The target is a DNA-binding transcriptional regulator of the MarR family from Actinomycetospora, possibly just one domain of it. The site lies across several helices and loops that mix charged, polar and hydrophobic side chains.

Target sequence: MTGDDDRKAGSGETDGAGRGRGRPTTPDRLRGAPGFLARRLYQAYAAAWLRHVDTTLTGPQFAVLTAVREYPEVDQGSLAASVALDRSTMADVCKRLEDRALIRRDTAPSDGRRKLLSMTDQGSALLDDVTAKVARLNADLMGVPDGAADSDGELAGLLGELDRLCSRWEKVAEG

Starting binder, a helical minibinder of 75 residues: SEEERERRFEIGWSELLQFRQVFRRGAKKGNPKAIELLKIADEIYALYEAGDIDAFLESLEKYEDEFFDFKFGEL

Structure prediction before any mutation:
Amino acid sequence: MTGDDDRKAGSGETDGAGRGRGRPTTPDRLRGAPGFLARRLYQAYAAAWLRHVDTTLTGPQFAVLTAVREYPEVDQGSLAASVALDRSTMADVCKRLEDRALIRRDTAPSDGRRKLLSMTDQGSALLDDVTAKVARLNADLMGVPDGAADSDGELAGLLGELDRLCSRWEKVAEG
Amino acid sequence: SEEERERRFEIGWSELLQFRQVFRRGAKKGNPKAIELLKIADEIYALYEAGDIDAFLESLEKYEDEFFDFKFGEL
Repeated sequence: MTGDDDRKAGSGETDGAGRGRGRPTTPDRLRGAPGFLARRLYQAYAAAWLRHVDTTLTGPQFAVLTAVREYPEVDQGSLAASVALDRSTMADVCKRLEDRALIRRDTAPSDGRRKLLSMTDQGSALLDDVTAKVARLNADLMGVPDGAADSDGELAGLLGELDRLCSRWEKVAEG
Repeated sequence: SEEERERRFEIGWSELLQFRQVFRRGAKKGNPKAIELLKIADEIYALYEAGDIDAFLESLEKYEDEFFDFKFGEL
């Protein structure tokens, strides 16, 4: 029971709650934990989004609008996987976007169970505005100076690794 | 403020849907905690469907940390 004494014997800080001491830093055990880092990264990105992008259009809503513009008239169910949503979540997000007049949902002529998605003019205009803000935010978040080229491919490489991690973690989560 | 409440709603609503997606996956595999959290999350979503936005936000705030802990593997 003496390990803590070795680091802070008689003079050091031992808790992070005290006001009269320096601020605690992330413990090493958490700094190396993938789940903690993922939550920390998610929360930091969410805060940056709120501050710098349209706060009434959220990440999942933005992803769905992006996919609808890219794949017009594709049915709701077929599009869900492309934006990392299950069918129930996709239906809820699409209903919300329809209620906001950002997309239209039409029953497919050949199959009454399929909902075809298309952009409204309002949706397209909002998506344009948010896309520009997101691009600026992402450059700042990834450390690319304004106007600088990614000359060594460092940003592209980092994004590629992140994408590979997403795929790996999704596969593990599926079992 | 009203503007602040609207922002909190959209963020919370989108987060709740993502939590429910994670909980559905866990419940499908028989995880008892996921089954419990899915029930709670569905009850919170029903408040939104009933138009009770204040109750929705209060309930979500109450469970947010537990939802995040499960989503990121801290439970």

The binder's first helix runs past the target's Thr55, Pro60, Asp86, Thr89 and Arg96, while its third helix meets the target's Arg39 and Tyr42. All structures and binding effects here are computed estimates that only experiments could confirm. Each round mutates the running best, initially the starting binder. Mutated residues always belong to the binder, and the partners they touch to the target.

Round 1. Is the target predicted to be bound less tightly after p.Ser14Thr/p.Gln18Tyr/p.Tyr45Lys? In helix 1, Ser14 hydrogen-bonds to Thr58 and, like Gln18, rests against Pro60. Tyr45, in helix 2, grazes Asp92.

Result: Yes, less tightly. Thr14 keeps the serine's contacts, Tyr18 adds Leu85, and Lys45 forms a salt bridge with Asp92. However, the binder shifts and its Trp13 leaves the target's Val93, which may outweigh those gains.

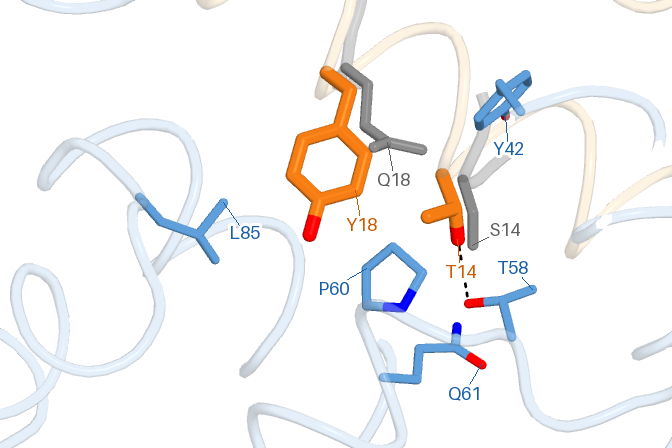
p.Ser14Thr and p.Gln18Tyr near the target's Thr58, Pro60 and Leu85, with old side chains gray, new ones orange and target residues blue. Throughout, dashed lines are the polar contacts of just the one model drawn; some don't hold up in repeat predictions, and the text doesn't count them.

Round 2. With p.Glu10Asp/p.Gln21Tyr/p.Phe68Tyr, would the modelled binder hold on more firmly? Glu10 touches Thr56, hydrogen-bonds to Gln61 and pairs with Arg96. Gln21 hydrogen-bonds to Thr89 and the backbone of Ala84 and Asp86. Phe68, in helix 3, lies against Arg39 and Tyr42.

Result: No, far less firmly. No reliable binding arrangement emerges. Shortening the acid or crowding the glutamine's niche could be responsible, but the effects cannot be separated.

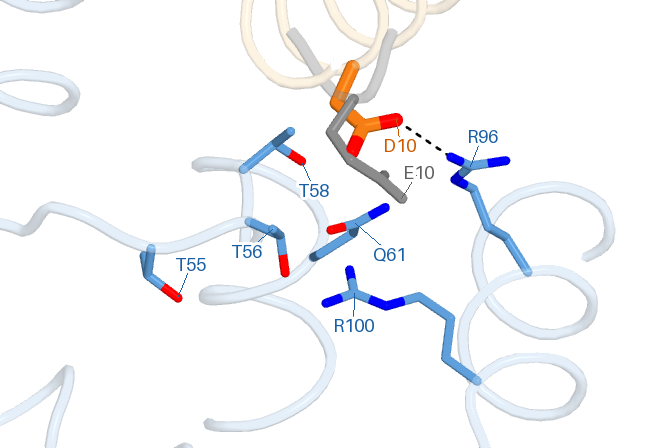
p.Glu10Asp near the target's Thr56, Gln61 and Arg96.

Round 3. Is p.Arg7Lys/p.Gln18Glu/p.Arg25Ala predicted to make the binder stickier? Along helix 1, Arg7 touches Thr55, Gln18 touches Pro60, and Arg25 touches Ala173.

Result: Yes, likely stickier, and this becomes the running best. Lys7 lies along Thr55 and Thr56 and forms a salt bridge with Asp54. Glu18 stays on Pro60, while Ala25 has no lasting partner. The new charge pair is a plausible contributor, though it is not tested alone.

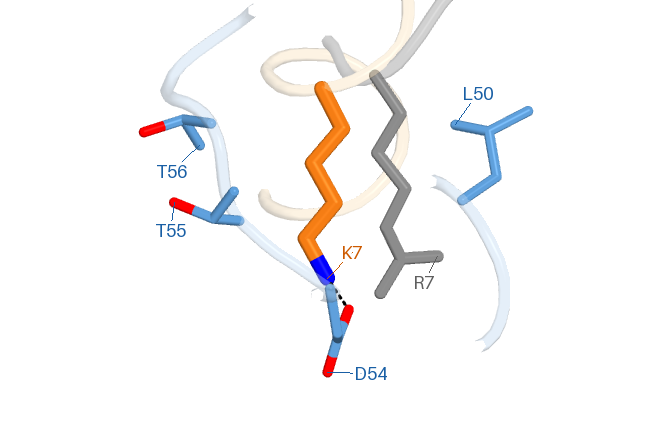
p.Arg7Lys beside the target's Asp54, Thr55 and Thr56.

Round 4. Does p.Glu6Ile/p.Lys7Met/p.Glu10Asp make a better or a worse predicted binder? Glu6 touches Thr56, Lys7 pairs with Asp54, and Glu10 reaches Gln61, Arg96 and Arg100.

Result: A much worse binder. Ile6 loses contact, uncharged Met7 keeps only Thr55, and Asp10 keeps only Arg96. This polar patch seems to need both charge and reach.

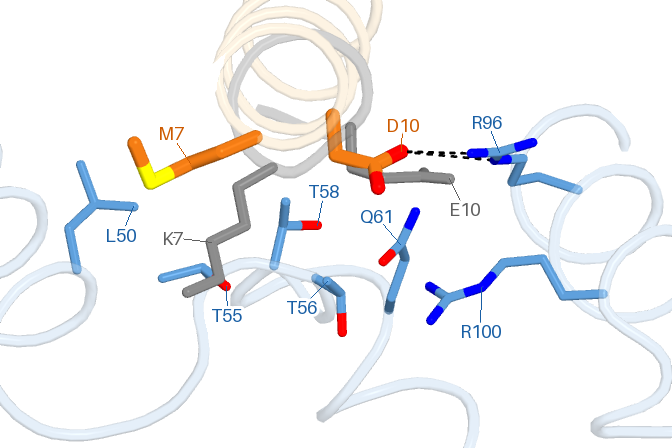
p.Glu10Asp and p.Lys7Met near the target's Thr55, Gln61, Arg96 and Arg100.

Round 5. Could p.Gln21His/p.Lys71Ile/p.Phe72Gln tighten the computed hold? Gln21 bonds to Thr89 and the loop around Asp86. In helix 3, Lys71 brushes Tyr42, and Phe72 presses on Arg39 and Tyr42.

Result: No, a far looser hold, with no dependable placement. Two separate parts of the interface change together, and either could account for it.

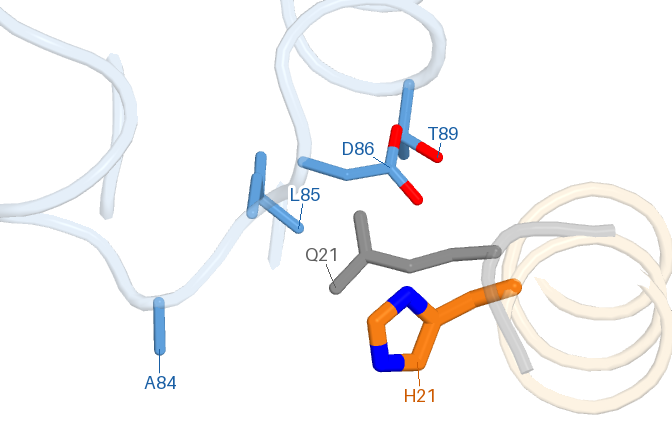
p.Gln21His beside the target's Ala84, Leu85, Asp86 and Thr89.

Round 6. Is the target expected to be bound less tightly after p.Leu17Phe/p.Glu18Ile/p.Arg24Leu? Leu17 sits against Thr89 and Asp92, and Glu18 against Pro60. Arg24 pairs with Asp86 and hydrogen-bonds to Thr89.

Result: Yes, far less tightly, and the binder finds no convincing position. Leucine cannot supply arginine's polar bonds, and phenylalanine may be too bulky at 17.

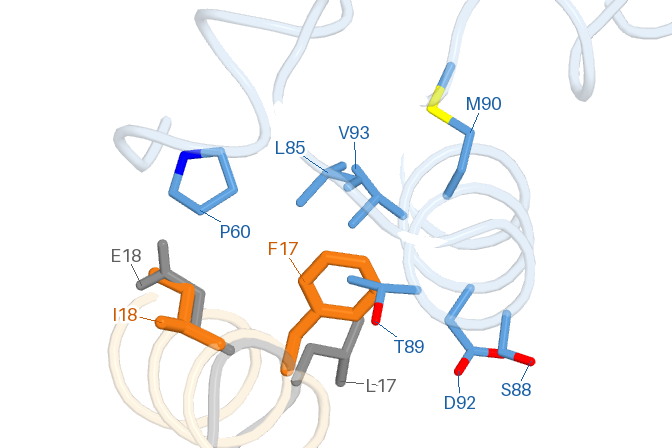
p.Leu17Phe and p.Glu18Ile, overlaid on the earlier pose, near the target's Pro60, Thr89 and Asp92.

Round 7. With p.Lys7His/p.Glu10Asp/p.Arg24Tyr, would the modelled binder hold on more firmly? The existing residues form salt bridges along helix 1: Lys7 to Asp54, Glu10 to Arg96 and Arg100, and Arg24 to Asp86.

Result: No, far less firmly. The complex cannot be modelled with confidence, perhaps because each replacement gives up charge or length.

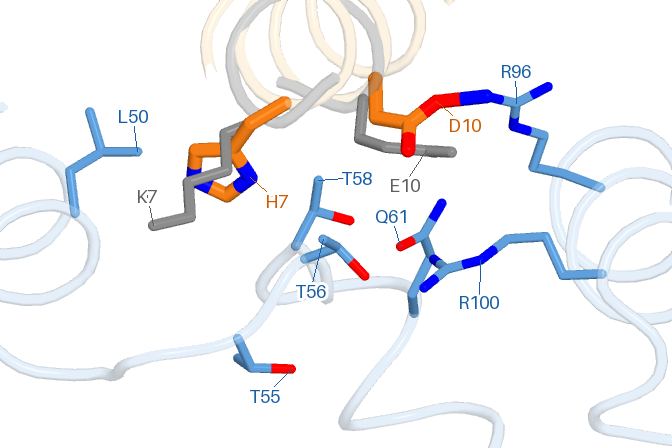
p.Glu10Asp and p.Lys7His near the target's Thr55, Gln61, Arg96 and Arg100.

Round 8. Is p.Phe19Ala predicted to make the binder stickier? Phe19 lies in helix 1 and has no lasting contact with the target.

Result: Yes, likely stickier, and Ala19 joins the running best. It makes no steady contact either, so contacts do not explain the gain. Alanine favors helices, so an effect on the binder's own fold is possible.

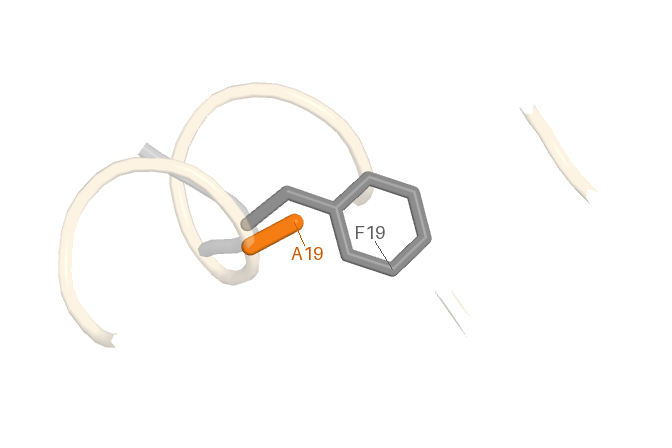
p.Phe19Ala, with no target residue close enough to draw.

Round 9. Does p.Glu49Lys make a better or a worse predicted binder? Glu49, in helix 2, has no regular partner on the target.

Result: Neither; it stays comparable, and the running best stands. Lys49 is also clear of the target, which probably explains why reversing the charge matters little.

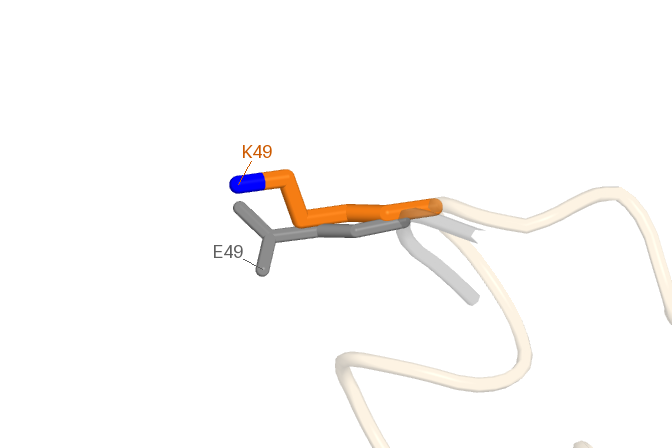
p.Glu49Lys, with no target residue within drawing range.

Round 10. Could p.Ile11His/p.Asp42Asn/p.Glu74Leu tighten the computed hold? Ile11 rests on Leu50. The binder's Asp42, in helix 2, and Glu74, in helix 3, have no steady partners in the running best.

Result: No, the hold stays similar, and the mutations are not kept. His11 retains Leu50, adds Thr58 and hydrogen-bonds to the Thr55 backbone. Asn42 stays clear and Leu74 skims Arg39, but the binder's Asp69 loses its salt bridge to that arginine. Gains and losses may cancel.

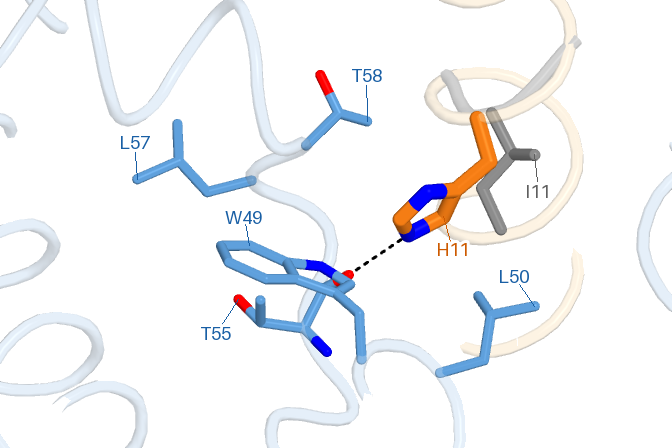
p.Ile11His near the target's Leu50, Thr55 and Thr58.

Round 11. Is the target predicted to be bound less tightly after p.Glu10Gln/p.Lys29Asn/p.Phe68Tyr? Glu10 pairs with Arg96 and Arg100, Lys29 hydrogen-bonds to the Glu174 backbone, and Phe68 covers Arg39, Tyr42 and Gln43.

Result: Yes, far less tightly. Neutral Gln10 still bonds to Gln61 but loses the arginines, and Asn29 merely grazes Ala173. Tyr68 hydrogen-bonds to Gln43 while leaving Arg39 and Tyr42. The binder's Asp69 also releases Arg39. Its Glu6 picks up Arg96, apparently too little to offset such widespread losses.

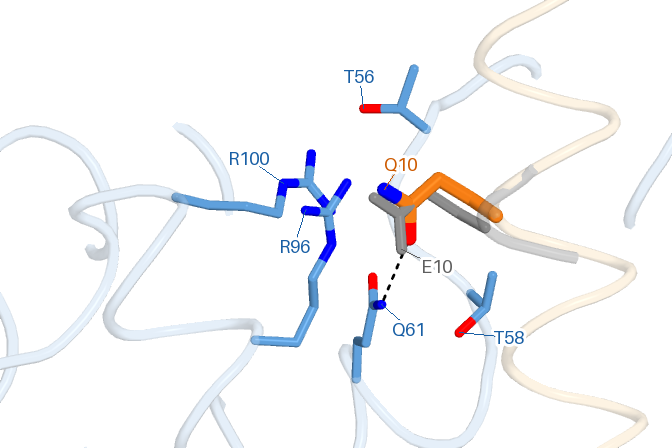
p.Glu10Gln near the target's Gln61, Arg96 and Arg100.

Round 12. With p.Glu6Asp/p.Phe72Tyr/p.Leu75Phe, would the modelled binder hold on more firmly? Glu6 touches Thr56 and pairs with Arg100. Phe72 nestles against Ala38, Arg39 and Tyr42, and the terminal Leu75 brushes Gly35 and Ala38.

Result: No, far less firmly. Asp6 loses the salt bridge and Tyr72 keeps only Tyr42, although Phe75 gains Phe36 and Arg39. The shorter acid may fall short, and the added hydroxyl may fit poorly where a plain ring sat.

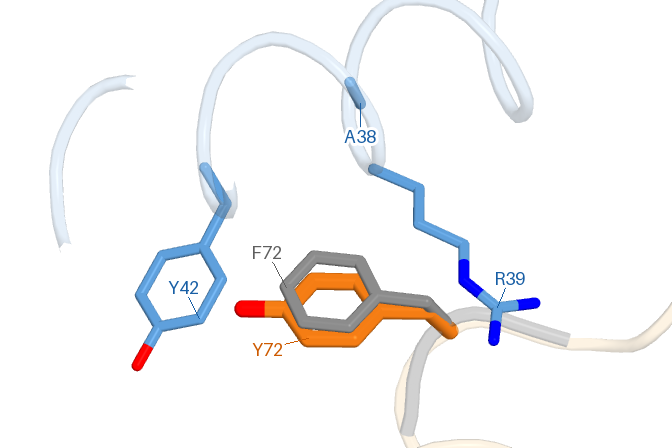
p.Phe72Tyr beside the target's Ala38, Arg39 and Tyr42.

Round 13. Is p.Tyr48Ala predicted to make the binder stickier? Tyr48, in helix 2, lightly touches Arg96 and Asp99.

Result: No, likely unchanged, so the running best stands. Ala48 loses touch with the target, and nearby contacts rearrange with both gains and losses. The ring appears dispensable.

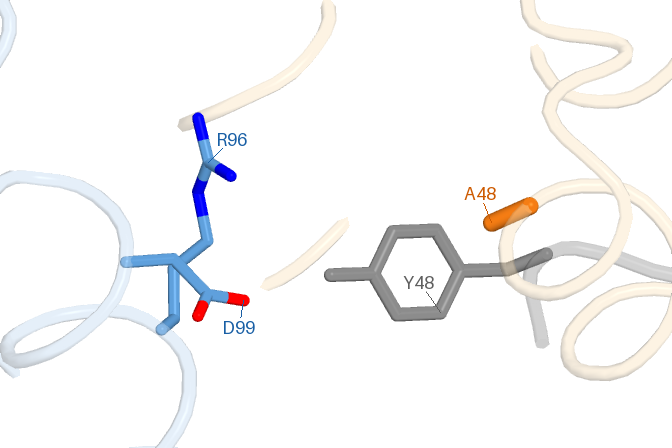
p.Tyr48Ala near the target's Arg96 and Asp99.

Round 14. Does p.Gln21Glu make a better or a worse predicted binder? Gln21 lies against Leu85 and hydrogen-bonds to Thr89 and the backbone of Ala84 and Asp86.

Result: A much worse binder. Glu21 keeps the bonds to Thr89 and the Asp86 backbone but loses Ala84 and Leu85, and it puts a negative charge beside Asp86. The binder's Lys29 also lets go of Glu174. Glutamate is nearly the same shape, so repulsion and the loss of the amide's hydrogen-bond donor are the likely causes.

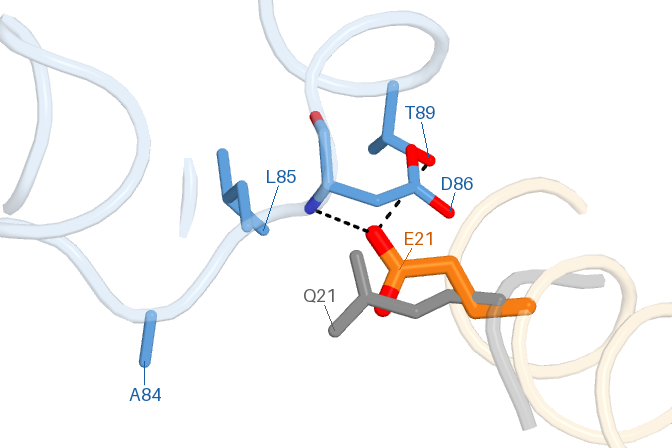
p.Gln21Glu beside the target's Ala84, Leu85, Asp86 and Thr89.

Round 15. Could p.Leu17Arg/p.Lys29His/p.Tyr45Lys tighten the computed hold? Leu17 contacts Thr89 and Asp92, Lys29 bonds to the Glu174 backbone, and Tyr45 now leans on Asp92.

Result: No, a far looser hold, without a trustworthy model of the complex. Positive charges near Asp92 might seem attractive, but arginine, like phenylalanine earlier, may overfill the space at 17. The other mutations could share the blame.

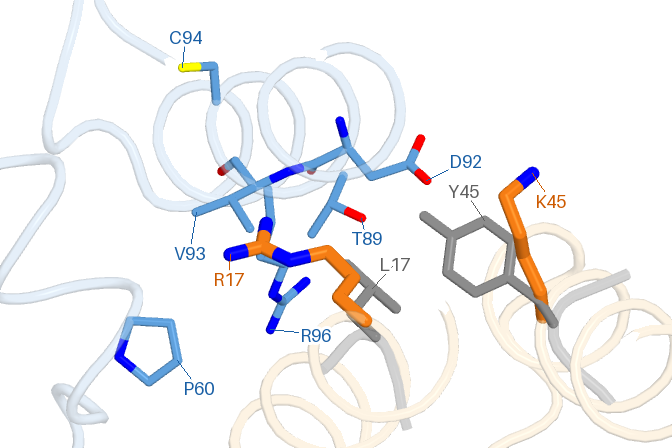
p.Leu17Arg and p.Tyr45Lys, overlaid on the earlier pose, near the target's Thr89, Asp92 and Val93.

Round 16. Is the target expected to be bound less tightly after p.Glu15Gly/p.Arg24Ala/p.Tyr48Phe? Glu15 grazes Tyr42, Arg24 bonds to Asp86 and Thr89, and Tyr48 skims Arg96 and Asp99.

Result: Yes, less tightly. Gly15 and Ala24 make no lasting contact, and Phe48 just brushes Arg96. Since position 48 tolerates even alanine, the lost arginine bonds or a helix loosened by glycine are likelier explanations.

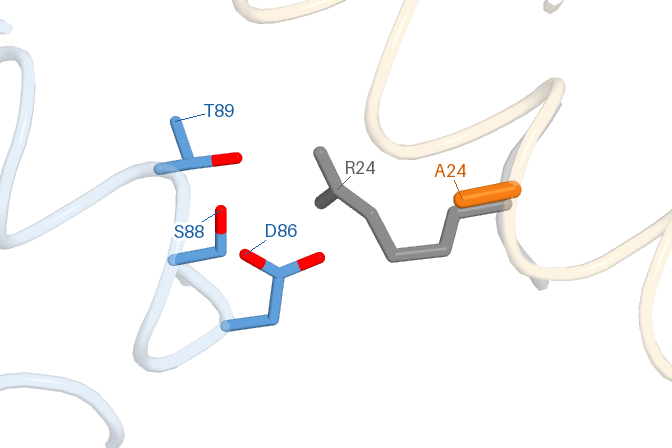
p.Arg24Ala near the target's Asp86, Ser88 and Thr89.

Round 17. With p.Tyr45Asn, would the modelled binder hold on more firmly? Tyr45 extends from helix 2 to rest on Asp92.

Result: No, less firmly. Asn45 no longer contacts the target. The binder's Leu17 also comes away from Thr89, and its Lys29 stops resting on Glu174. The ring may help seat helix 1, which would fit the predicted setbacks in both variants carrying Lys45.

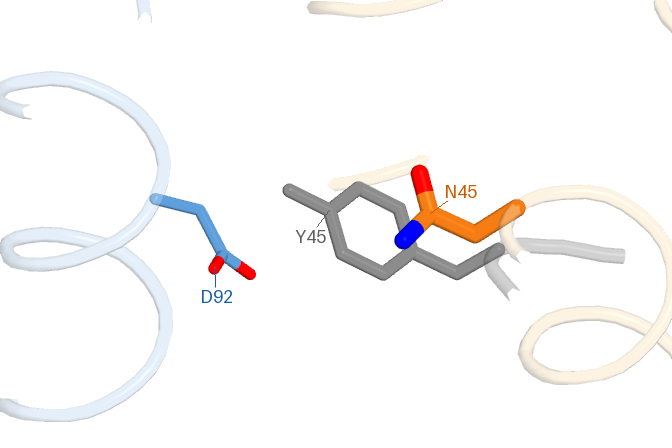
p.Tyr45Asn near the target's Asp92.

Round 18. Is p.Phe72Gln predicted to make the binder stickier? Phe72 fits against Ala38, Arg39 and Tyr42.

Result: No, likely far less sticky, and no credible binding arrangement remains. This mutation alone could therefore explain round 5. The patch seems to need a nonpolar ring, which a flexible amide cannot replace.

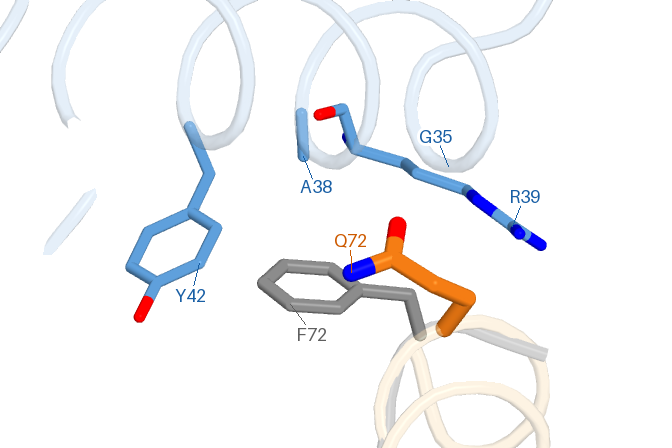
p.Phe72Gln, overlaid on the earlier pose, near the target's Ala38, Arg39 and Tyr42.

The overall best design comes from round 8 and carries p.Arg7Lys/p.Gln18Glu/p.Phe19Ala/p.Arg25Ala. It is predicted to bind far better than the starting binder, with a confidently modelled interface.

Final sequence: SEEEREKRFEIGWSELLEARQVFRAGAKKGNPKAIELLKIADEIYALYEAGDIDAFLESLEKYEDEFFDFKFGEL

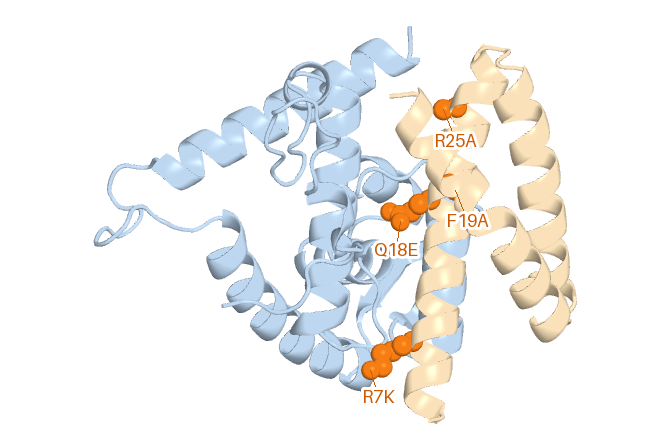
The whole final complex, with the target pale blue, the binder pale orange and side chains that differ from the start as orange spheres.

Against this target, the predictions favor a first helix with long, complementary charges: the binder's Glu6 and Glu10 for the target's Arg100 and Arg96, Lys7 for Asp54, and Arg24 for Asp86, with Lys29 reaching the Glu174 backbone. They also favor a modest hydrophobic residue at 17 and phenylalanine at 68. These preferences all come from combined mutations, so each is tentative. The binder's Trp13, Arg20 and Asp69 also make interface contacts but are never varied.

Single mutations give the clearest guidance. The predictions favor a neutral amide, glutamine, at binder position 21 beside the target's Asp86 loop, and phenylalanine at 72 against the target's Ala38, Arg39 and Tyr42. They prefer tyrosine at 45 over the target's Asp92, and alanine over phenylalanine at 19, while positions 48 and 49 appear tolerant. They disfavor negative charge at 21, polar replacements at 72, shortened or neutralized salt-bridge partners, and new contacts gained at the cost of the existing fit.